# Side chains at an antibody interface with ThiS

Our target is the sulfur carrier protein ThiS from Gammaproteobacteria, whose residues carry no prefix: MPKLSLNGEQITLLDLKSLSSLLDDQGYQSQKIAVAINGSFVPRSQYGETMVNDNDEVDVIQAVGGG

Our starting antibody Fv has heavy (H:) and light (L:) chains, each numbered sequentially: VH: EVQLQQSGAELVRAGSSVKMSCKASGYTFTDYVMNWVKQRPGQGLEWIGYIDPLRDRIKYNEKFKGKTTLTVDKSSSTAYMQLRSLTSEDSAVYFCARGLNPVLPGTLAYWGQGTTLTVSS VL: DIQMTQTTSSLSASLGDRVTISCRASQDIDEVLNWYQQKPDGTVKLLIYYADVLQSGVPSRFSGSGSGTDYSLTISNLEQEDIATYFCQQTLSTPFTFGGGTKLEIK

Folding the sequences together gives this model.
Amino acid sequence: MPKLSLNGEQITLLDLKSLSSLLDDQGYQSQKIAVAINGSFVPRSQYGETMVNDNDEVDVIQAVGGG
Amino acid sequence: EVQLQQSGAELVRAGSSVKMSCKASGYTFTDYVMNWVKQRPGQGLEWIGYIDPLRDRIKYNEKFKGKTTLTVDKSSSTAYMQLRSLTSEDSAVYFCARGLNPVLPGTLAYWGQGTTLTVSS
Amino acid sequence: DIQMTQTTSSLSASLGDRVTISCRASQDIDEVLNWYQQKPDGTVKLLIYYADVLQSGVPSRFSGSGSGTDYSLTISNLEQEDIATYFCQQTLSTPFTFGGGTKLEIK
């Protein structure tokens, strides 16, 4: 079963899935967010075609004010 | 308060090198990348690159690769940029600027005051 | 490289006006677009990031909009302190490129 880091927290997936599916499962739908996988930015237009893999480090931030 | 204090103006001979500094305070230095930006009069702003002090990763604009070397000193929370083989085209104001967060490292949330470099023939 | 174009290099407006500054990318940048203000003394600050997110401490009279290749910065109720040059920047991919700037003057 794939394991990955989401904002520094380990999560275990039942199966490999797209980034868009991961974000939906984690409750990020309808939020303006920015995402990086292993330090590389992922454009929102690519969420559906980007797969998350075992041992990936996924970082998600809300794109709101304050730094 | 986040502050980026840059080293003073430089007047140097063509063909030589210069190393300028950017001292950071008011945040954990290793949590954010440090970017460098060039501004020549009439040519606007050019992104040079960034250095990630936590991961020891450097990203250069290809135009500046070979011209520049980015380094950090974590113990003093200071970023450095060295420019070599200086020509008059290197005369500009150079800014350091901190990335907004790890996901948007090129979004320049805080800027230094700039260092003016003048290269004489 | 993604080219950023600000076709208006200089703009004059009156205090209290609503001003719109335009920026165009050479390709779709998925709203990964920032706006910066450079005051005459050379100091630079971030105004807007991710096309429409207001940076902390920036007055609400500044707003951003756009998608795809076309983006705008709007300043409502123009004030004397808004005399500056405004730059857009894409950060979708390296090199992170800037527009040529729009100098705003108050009549």

Every structure and binding effect we discuss is computed, with nothing measured.

## 1. H:R57S, H:N101F and L:V53L

We begin with three swaps. H:R57, in CDR-H2, grazes N38 and G39; H:N101, in CDR-H3, rests on I61; and L:V53, in CDR-L2, lies against K32, A63 and V64. Predicted affinity falls sharply. The candidate cannot be placed reliably on the target, so we cannot single out a cause. The starting sequence remains our working design.

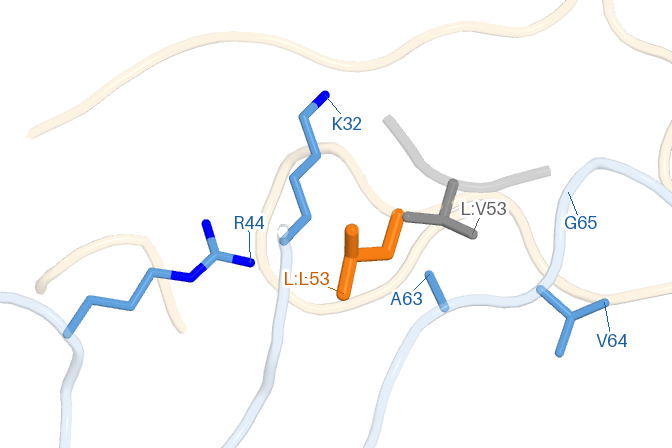
L:V53L near K32, A63 and V64, with the old side chain gray, the new one orange and target residues blue. Only one of the repeated predictions is pictured each time, with dashes for its possible hydrogen bonds; the discussion ignores those that don't recur across predictions.

## 2. L:E31Q

Now to CDR-L1, where L:E31 forms salt bridges with K32 and R44. We swap it for glutamine, similar in shape but neutral. Predicted affinity holds about steady. Glutamine only brushes K32, which suggests that these bridges add little net benefit, perhaps because water competes for the charges. We keep the glutamate.

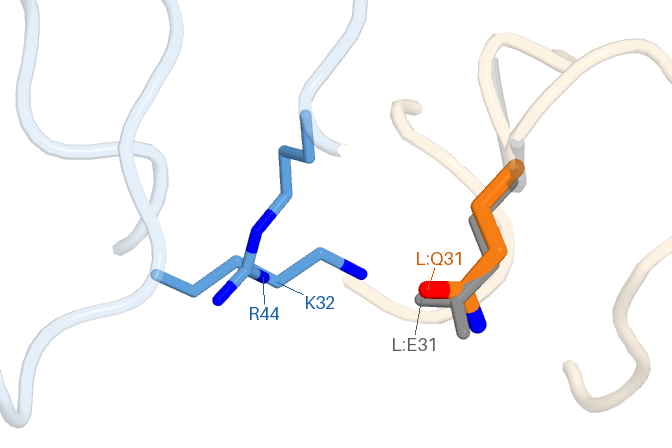
L:E31Q beside K32 and R44.

## 3. L:L92A

L:L92, in CDR-L3, leans on F41 and P43. What happens when we trim it to alanine? The swap is expected to hurt. Alanine makes no lasting contact with the target, probably because a methyl group cannot reach these nonpolar rings. Leucine stays.

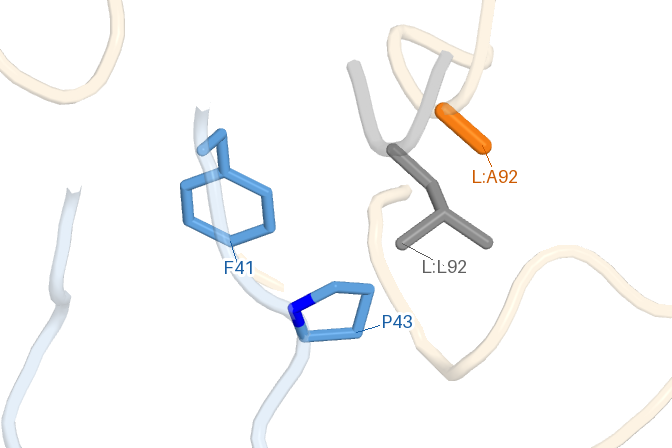
L:L92A with F41 and P43.

## 4. L:D30N

L:D30, in CDR-L1, touches P43 and R44 and hydrogen-bonds to the backbone of the helical residues R44 and S45. We try asparagine. Predicted affinity is essentially unchanged.

Asparagine retains only the P43 contact. Elsewhere, L:L92 loses P43, while H:V103 picks up V60 and L:Y50 picks up F41, so gains may offset losses. The working design keeps aspartate.

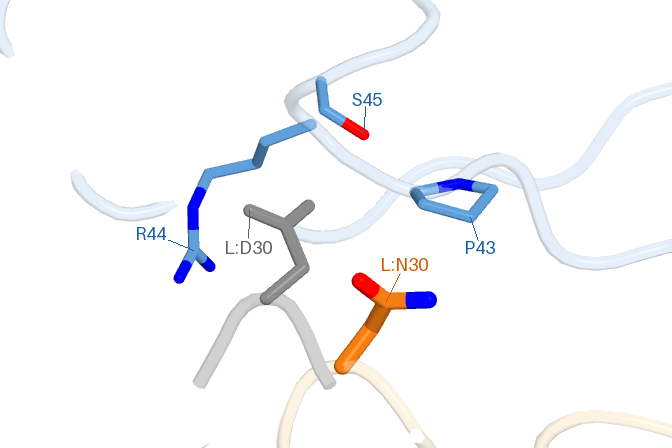
L:D30N next to P43, R44 and S45.

## 5. L:D30R

Take that same aspartate, hydrogen-bonded to the R44 and S45 backbone, and make it arginine. This is expected to hurt badly, and no dependable binding arrangement emerges. Since neutral asparagine is tolerated, the likely trouble is the added length, the positive charge near R44, or both. We set it aside.

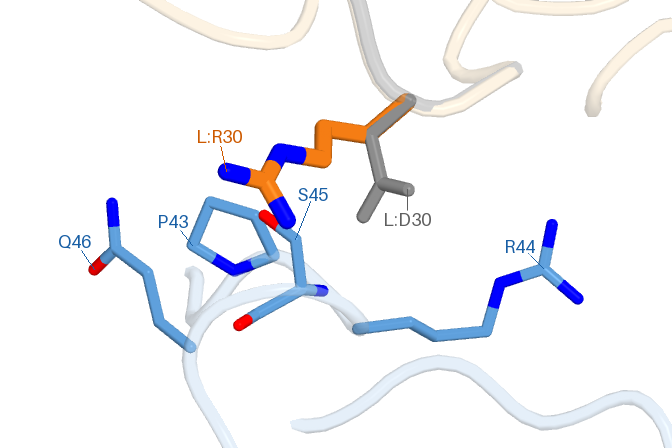
L:D30R laid onto the earlier design's pose, with P43, R44, S45 and Q46.

## 6. L:Y50W

L:Y50, in CDR-L2, nestles among K32, I33, A34, R44 and A63. It hydrogen-bonds to R44 and the I33 backbone, and through its own backbone to K32. With tryptophan in its place, predicted affinity falls.

The larger ring touches only A34 and A63, and the hydrogen bonds disappear. L:E31 also loses its bridge to K32, and L:V53 loses A63. New contacts from H:P102 to D59 and H:V103 to V60 apparently cannot compensate. We keep tyrosine.

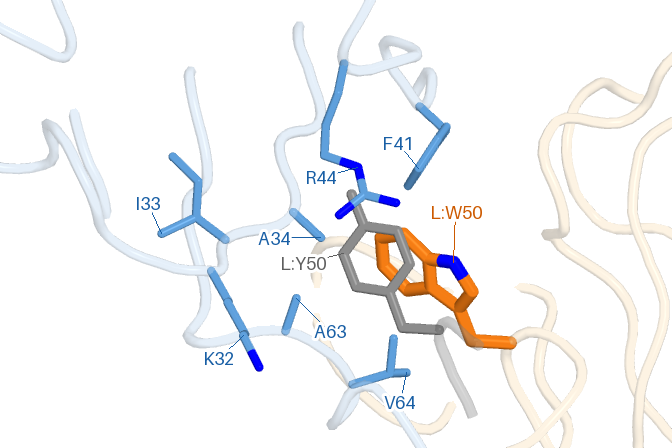
L:Y50W among K32, I33, A34, R44 and A63.

## 7. L:Y50H

Next we give position L:50 a smaller ring, histidine, replacing the tyrosine that bonds to K32, I33 and R44. This swap is expected to hurt. The candidate's placement is too uncertain to read contacts from. With both a larger and a smaller ring faring worse, tyrosine's particular reach and hydroxyl seem to matter, and it stays.

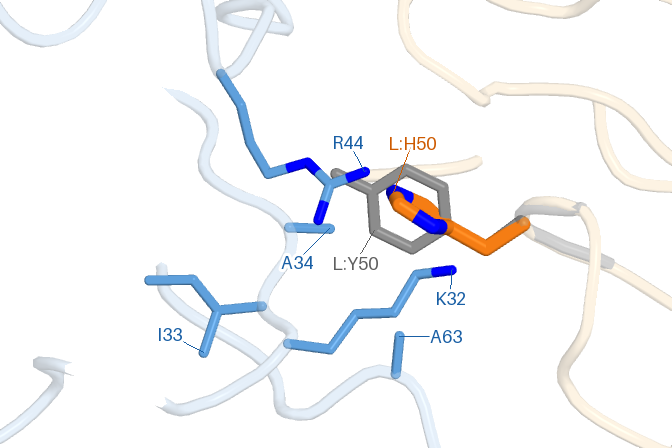
L:Y50H laid onto the earlier design's pose, near K32, I33, A34 and R44.

## 8. L:V53W

Back to L:V53, the small branched residue against K32, A63 and V64. We swap it for tryptophan, and predicted affinity rises.

The indole keeps K32 and A63, gives up V64, and extends to I33, I61 and Q62. Its broad face plausibly buries surface that valine cannot reach. Meanwhile, L:D30 trades its P43 contact for a salt bridge with R44. This candidate becomes the working design.

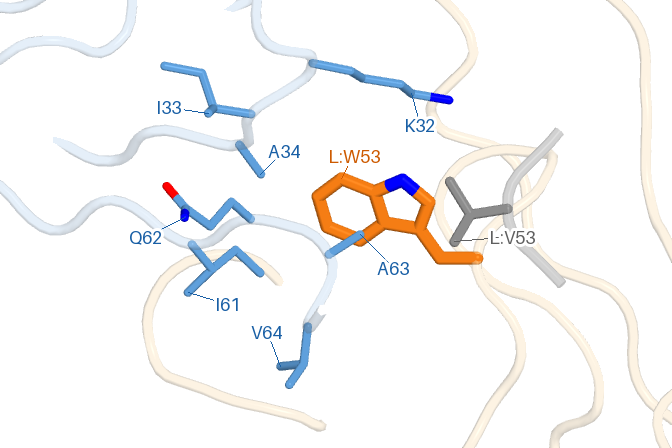
L:V53W with K32, I33, I61, Q62 and A63.

## 9. H:R55T, L:D30N and L:W53I

Here we change H:R55, which pairs with E57 from CDR-H2; L:D30, which bonds to R44; and L:W53, which stretches from K32 across to I61 and A63. Down goes predicted affinity, by a wide margin, and the complex cannot be modelled with confidence. L:D30N was neutral in the starting design, so suspicion leans toward the other swaps, though it now removes a salt bridge too. We adopt none of them.

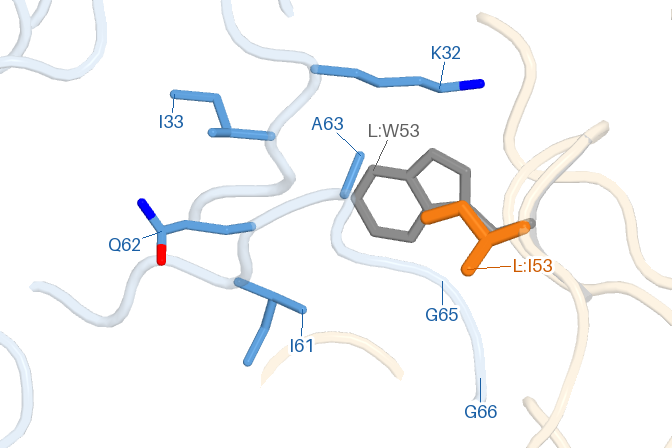
L:W53I near K32, I33, I61, Q62 and A63.

## 10. L:Y50R

In the working design, L:Y50 sits against K32, I33 and A34, hydrogen-bonding with the first two. We try arginine. Predicted affinity falls steeply. The arginine puts its positive charge close to R44, and L:E31 loses its bridge to K32, although L:D30 regains P43. Repulsion probably compounds the loss of tyrosine's fit, so tyrosine remains.

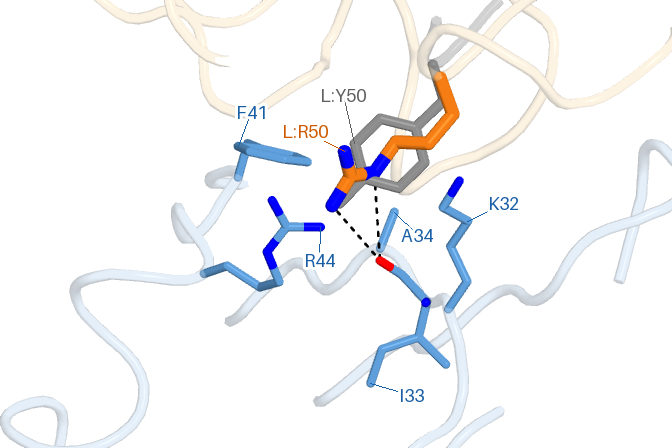
L:Y50R beside K32, I33, A34 and R44.

## 11. L:W53F

L:W53 covers K32, I33, I61, Q62 and A63. How does phenylalanine compare? It is expected to hurt a great deal. The single ring still meets K32, Q62 and A63, but misses I33 and I61, as valine did. We can infer that reaching those isoleucines matters more than simply being aromatic. Tryptophan stays.

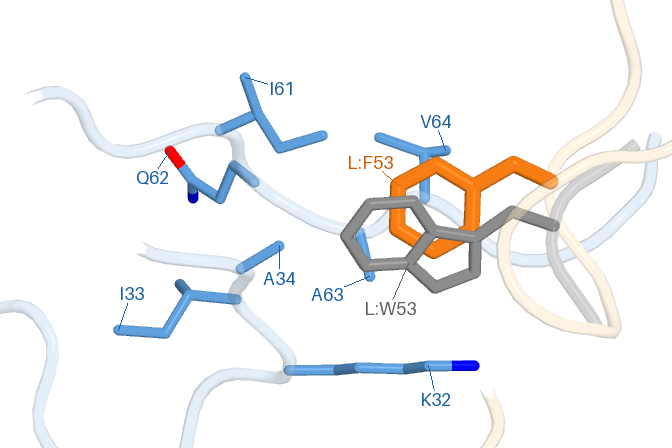
L:W53F with K32, I33, I61, Q62 and A63.

## 12. L:Y50R, L:D52E and L:L92Y

This candidate replaces L:Y50, lying along K32, I33 and A34; L:D52, salt-bridged to K32; and L:L92, now touching only P43. We see a large fall in predicted affinity, with no trustworthy picture of the complex. L:Y50R does comparable damage alone, so we learn little about its companions. The working design stands.

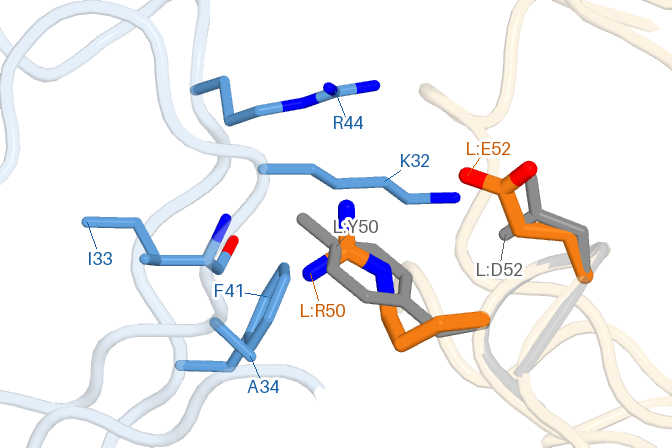
L:Y50R and L:D52E laid onto the earlier design's pose, near K32, I33, A34 and R44.

## 13. L:L33V

L:L33 belongs to CDR-L1 but has no persistent contact with ThiS. We shorten it to valine. Predicted affinity stays about level. Valine does not engage the target either, and the antibody seems to accommodate this conservative swap. We leave leucine in place.

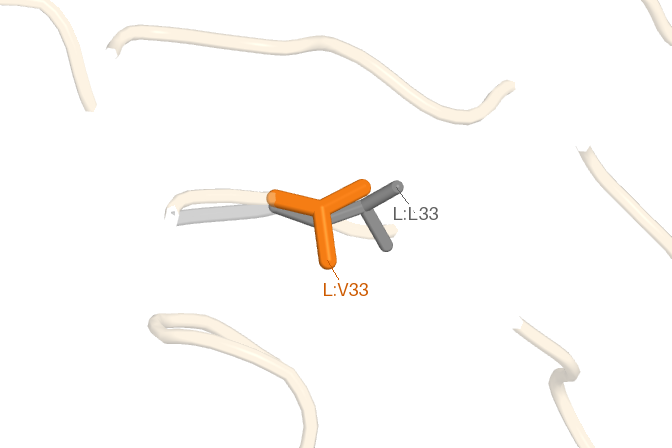
L:L33V, with no target residue close enough to draw.

## 14. H:P105I, L:L92F and L:F96Y

Now consider H:P105 in CDR-H3 and L:F96 in CDR-L3, neither in regular contact with the target, along with L:L92, which rests on P43. We swap them to isoleucine, tyrosine and phenylalanine, respectively. Together they are expected to help.

H:I105 skims G39, L:F92 keeps P43, and L:Y96 stays clear of the target. The more striking change is in CDR-H2: H:R55 now lies against N38 and hydrogen-bonds to its backbone, while H:R57 bonds to the G39 backbone. The swaps may reseat the heavy chain against this loop, but we cannot credit any one of them. All three enter the working design.

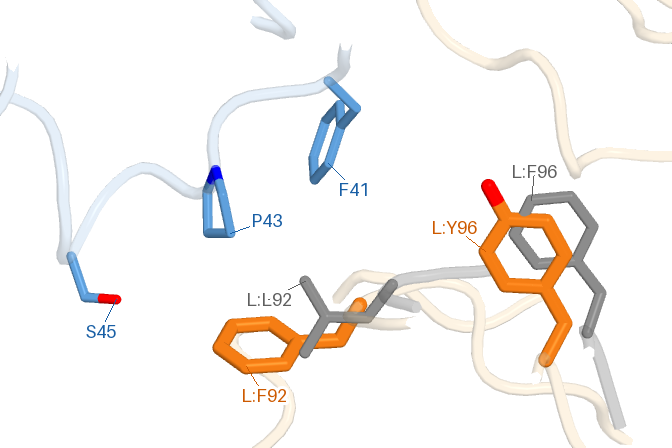
L:L92F and L:F96Y with F41, P43 and S45.

## 15. L:E31T, L:V32M and L:F92Q

These swaps replace L:E31, bridging to K32 and R44; L:V32, against F41; and L:F92, against P43. Predicted affinity falls a long way.

Threonine hydrogen-bonds to R44 and methionine still meets F41, but glutamine only glances off F41, P43 and S45. L:Y50 gains contact with R44, while H:L104 loses F41 and L:D30 loses a bond to the R44 backbone. Looser cover over F41 and P43 is one plausible cause, though no swap is isolated. We carry none forward.

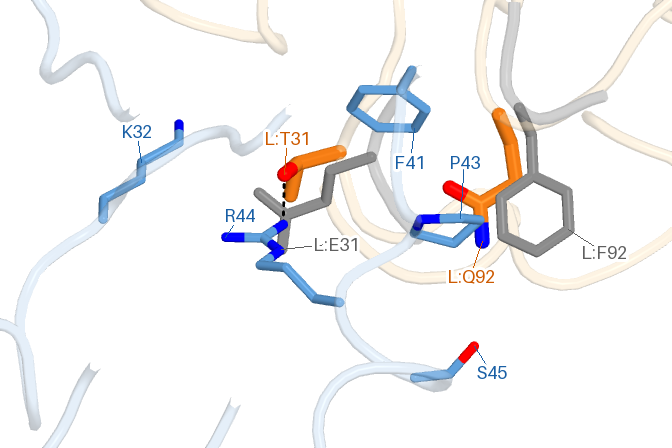
L:E31T and L:F92Q near K32, F41, P43, R44 and S45.

## 16. H:R55Q

H:R55 lies along N38 and G39, hydrogen-bonds to the N38 backbone and forms a salt bridge with E57. Put glutamine there, and predicted affinity falls. The shorter, neutral side chain keeps no stable hold on the target. Arginine presumably supplies both reach and a charge complementary to E57, so we retain it.

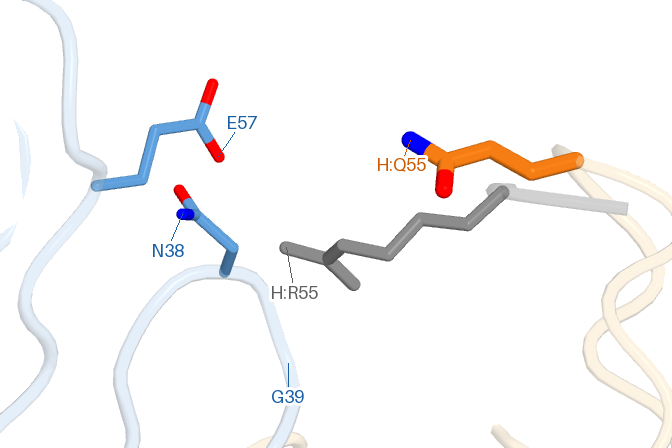
H:R55Q with N38, G39 and E57.

## 17. H:R55P

We stay with this arginine and its links to N38, G39 and E57, and try proline. The swap is expected to hurt. Proline does not engage the target, and H:R57 loses its hydrogen bond to S40, though L:D30 gains one to the S45 backbone. Proline may strain the loop, but the glutamine result suggests that losing arginine's contacts is explanation enough. H:R55 stays.

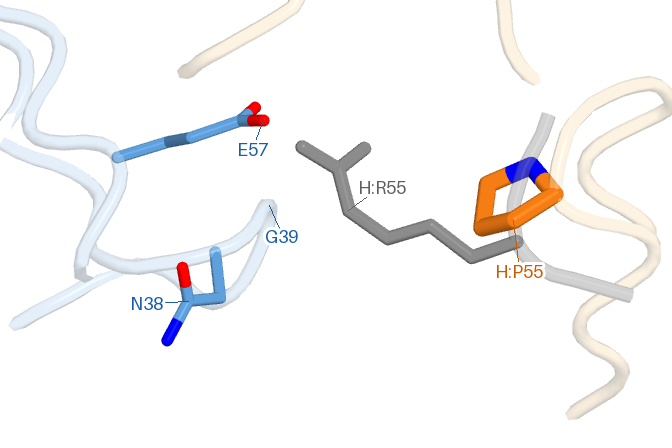
H:R55P with N38, G39 and E57.

## 18. H:R57K, L:D30L and L:F92M

H:R57 hydrogen-bonds to S40 and the backbone of N38 and G39. L:D30 holds R44 through hydrogen bonds and a salt bridge, and L:F92 rests on P43. When we swap all three, predicted affinity falls heavily, and the binding geometry is left uncertain. Lysine offers fewer hydrogen-bond donors than arginine, and leucine's side chain cannot form a salt bridge, but we cannot apportion the loss. The working design is unchanged.

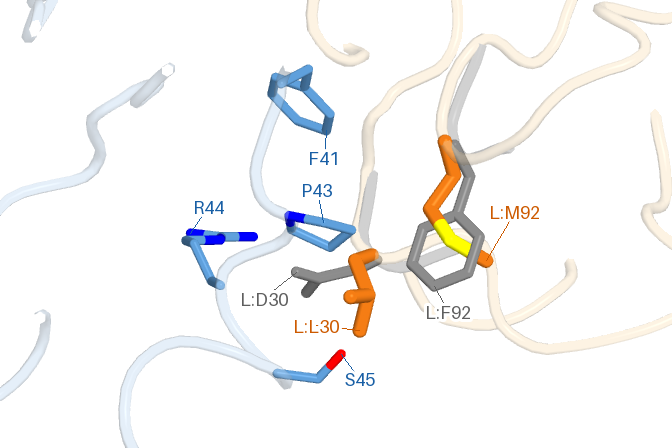
L:D30L and L:F92M laid onto the earlier design's pose, near F41, P43, R44 and S45.

## Where we arrive

The best design overall is candidate 14, carrying L:V53W, H:P105I, L:L92F and L:F96Y. Its predicted affinity is far above the start's, though confidence in the modelled interface is only moderate.

Here is its sequence: VH: EVQLQQSGAELVRAGSSVKMSCKASGYTFTDYVMNWVKQRPGQGLEWIGYIDPLRDRIKYNEKFKGKTTLTVDKSSSTAYMQLRSLTSEDSAVYFCARGLNPVLIGTLAYWGQGTTLTVSS VL: DIQMTQTTSSLSASLGDRVTISCRASQDIDEVLNWYQQKPDGTVKLLIYYADWLQSGVPSRFSGSGSGTDYSLTISNLEQEDIATYFCQQTFSTPYTFGGGTKLEIK

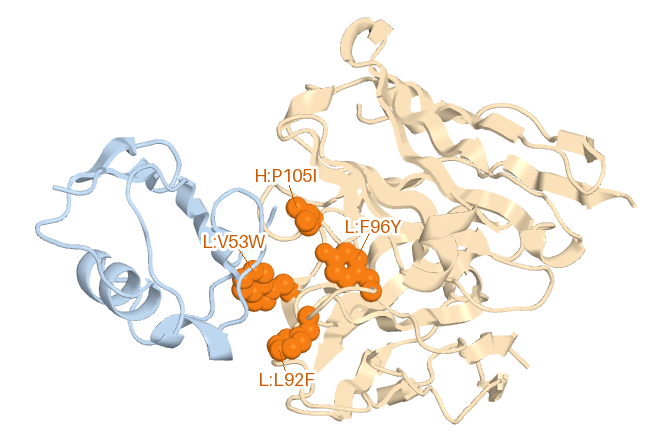
The whole final complex, with the target pale blue, the binder pale orange and side chains that differ from the start as orange spheres.

## What ThiS wants from a binder

The predictions favor tyrosine at L:50, fitted along K32, I33 and A34, and tryptophan at L:53, broad enough to reach I33 and I61. They also favor arginine at H:55, linking the N38 loop to E57. H:R57 bonds to that loop too, though it is never swapped alone.

For nonpolar cover, the predictions favor a sizeable residue at L:92, leucine or phenylalanine, over P43; our phenylalanine comes together with H:I105 and L:Y96. In the model, H:V103 lies on the strands around A34 and I61, with H:N101 alongside, while H:L104 and L:V32 cover F41. None of those four is tested individually.

Around K32 and R44, the acidic L:D30, L:E31 and L:D52 complement the target's charge, although neutral amides at L:30 or L:31 are tolerated singly in the starting design. Above all, the predictions warn against arginine facing R44 from L:30 or L:50, and against shrinking L:53, L:92 or H:55 until they no longer reach their partners.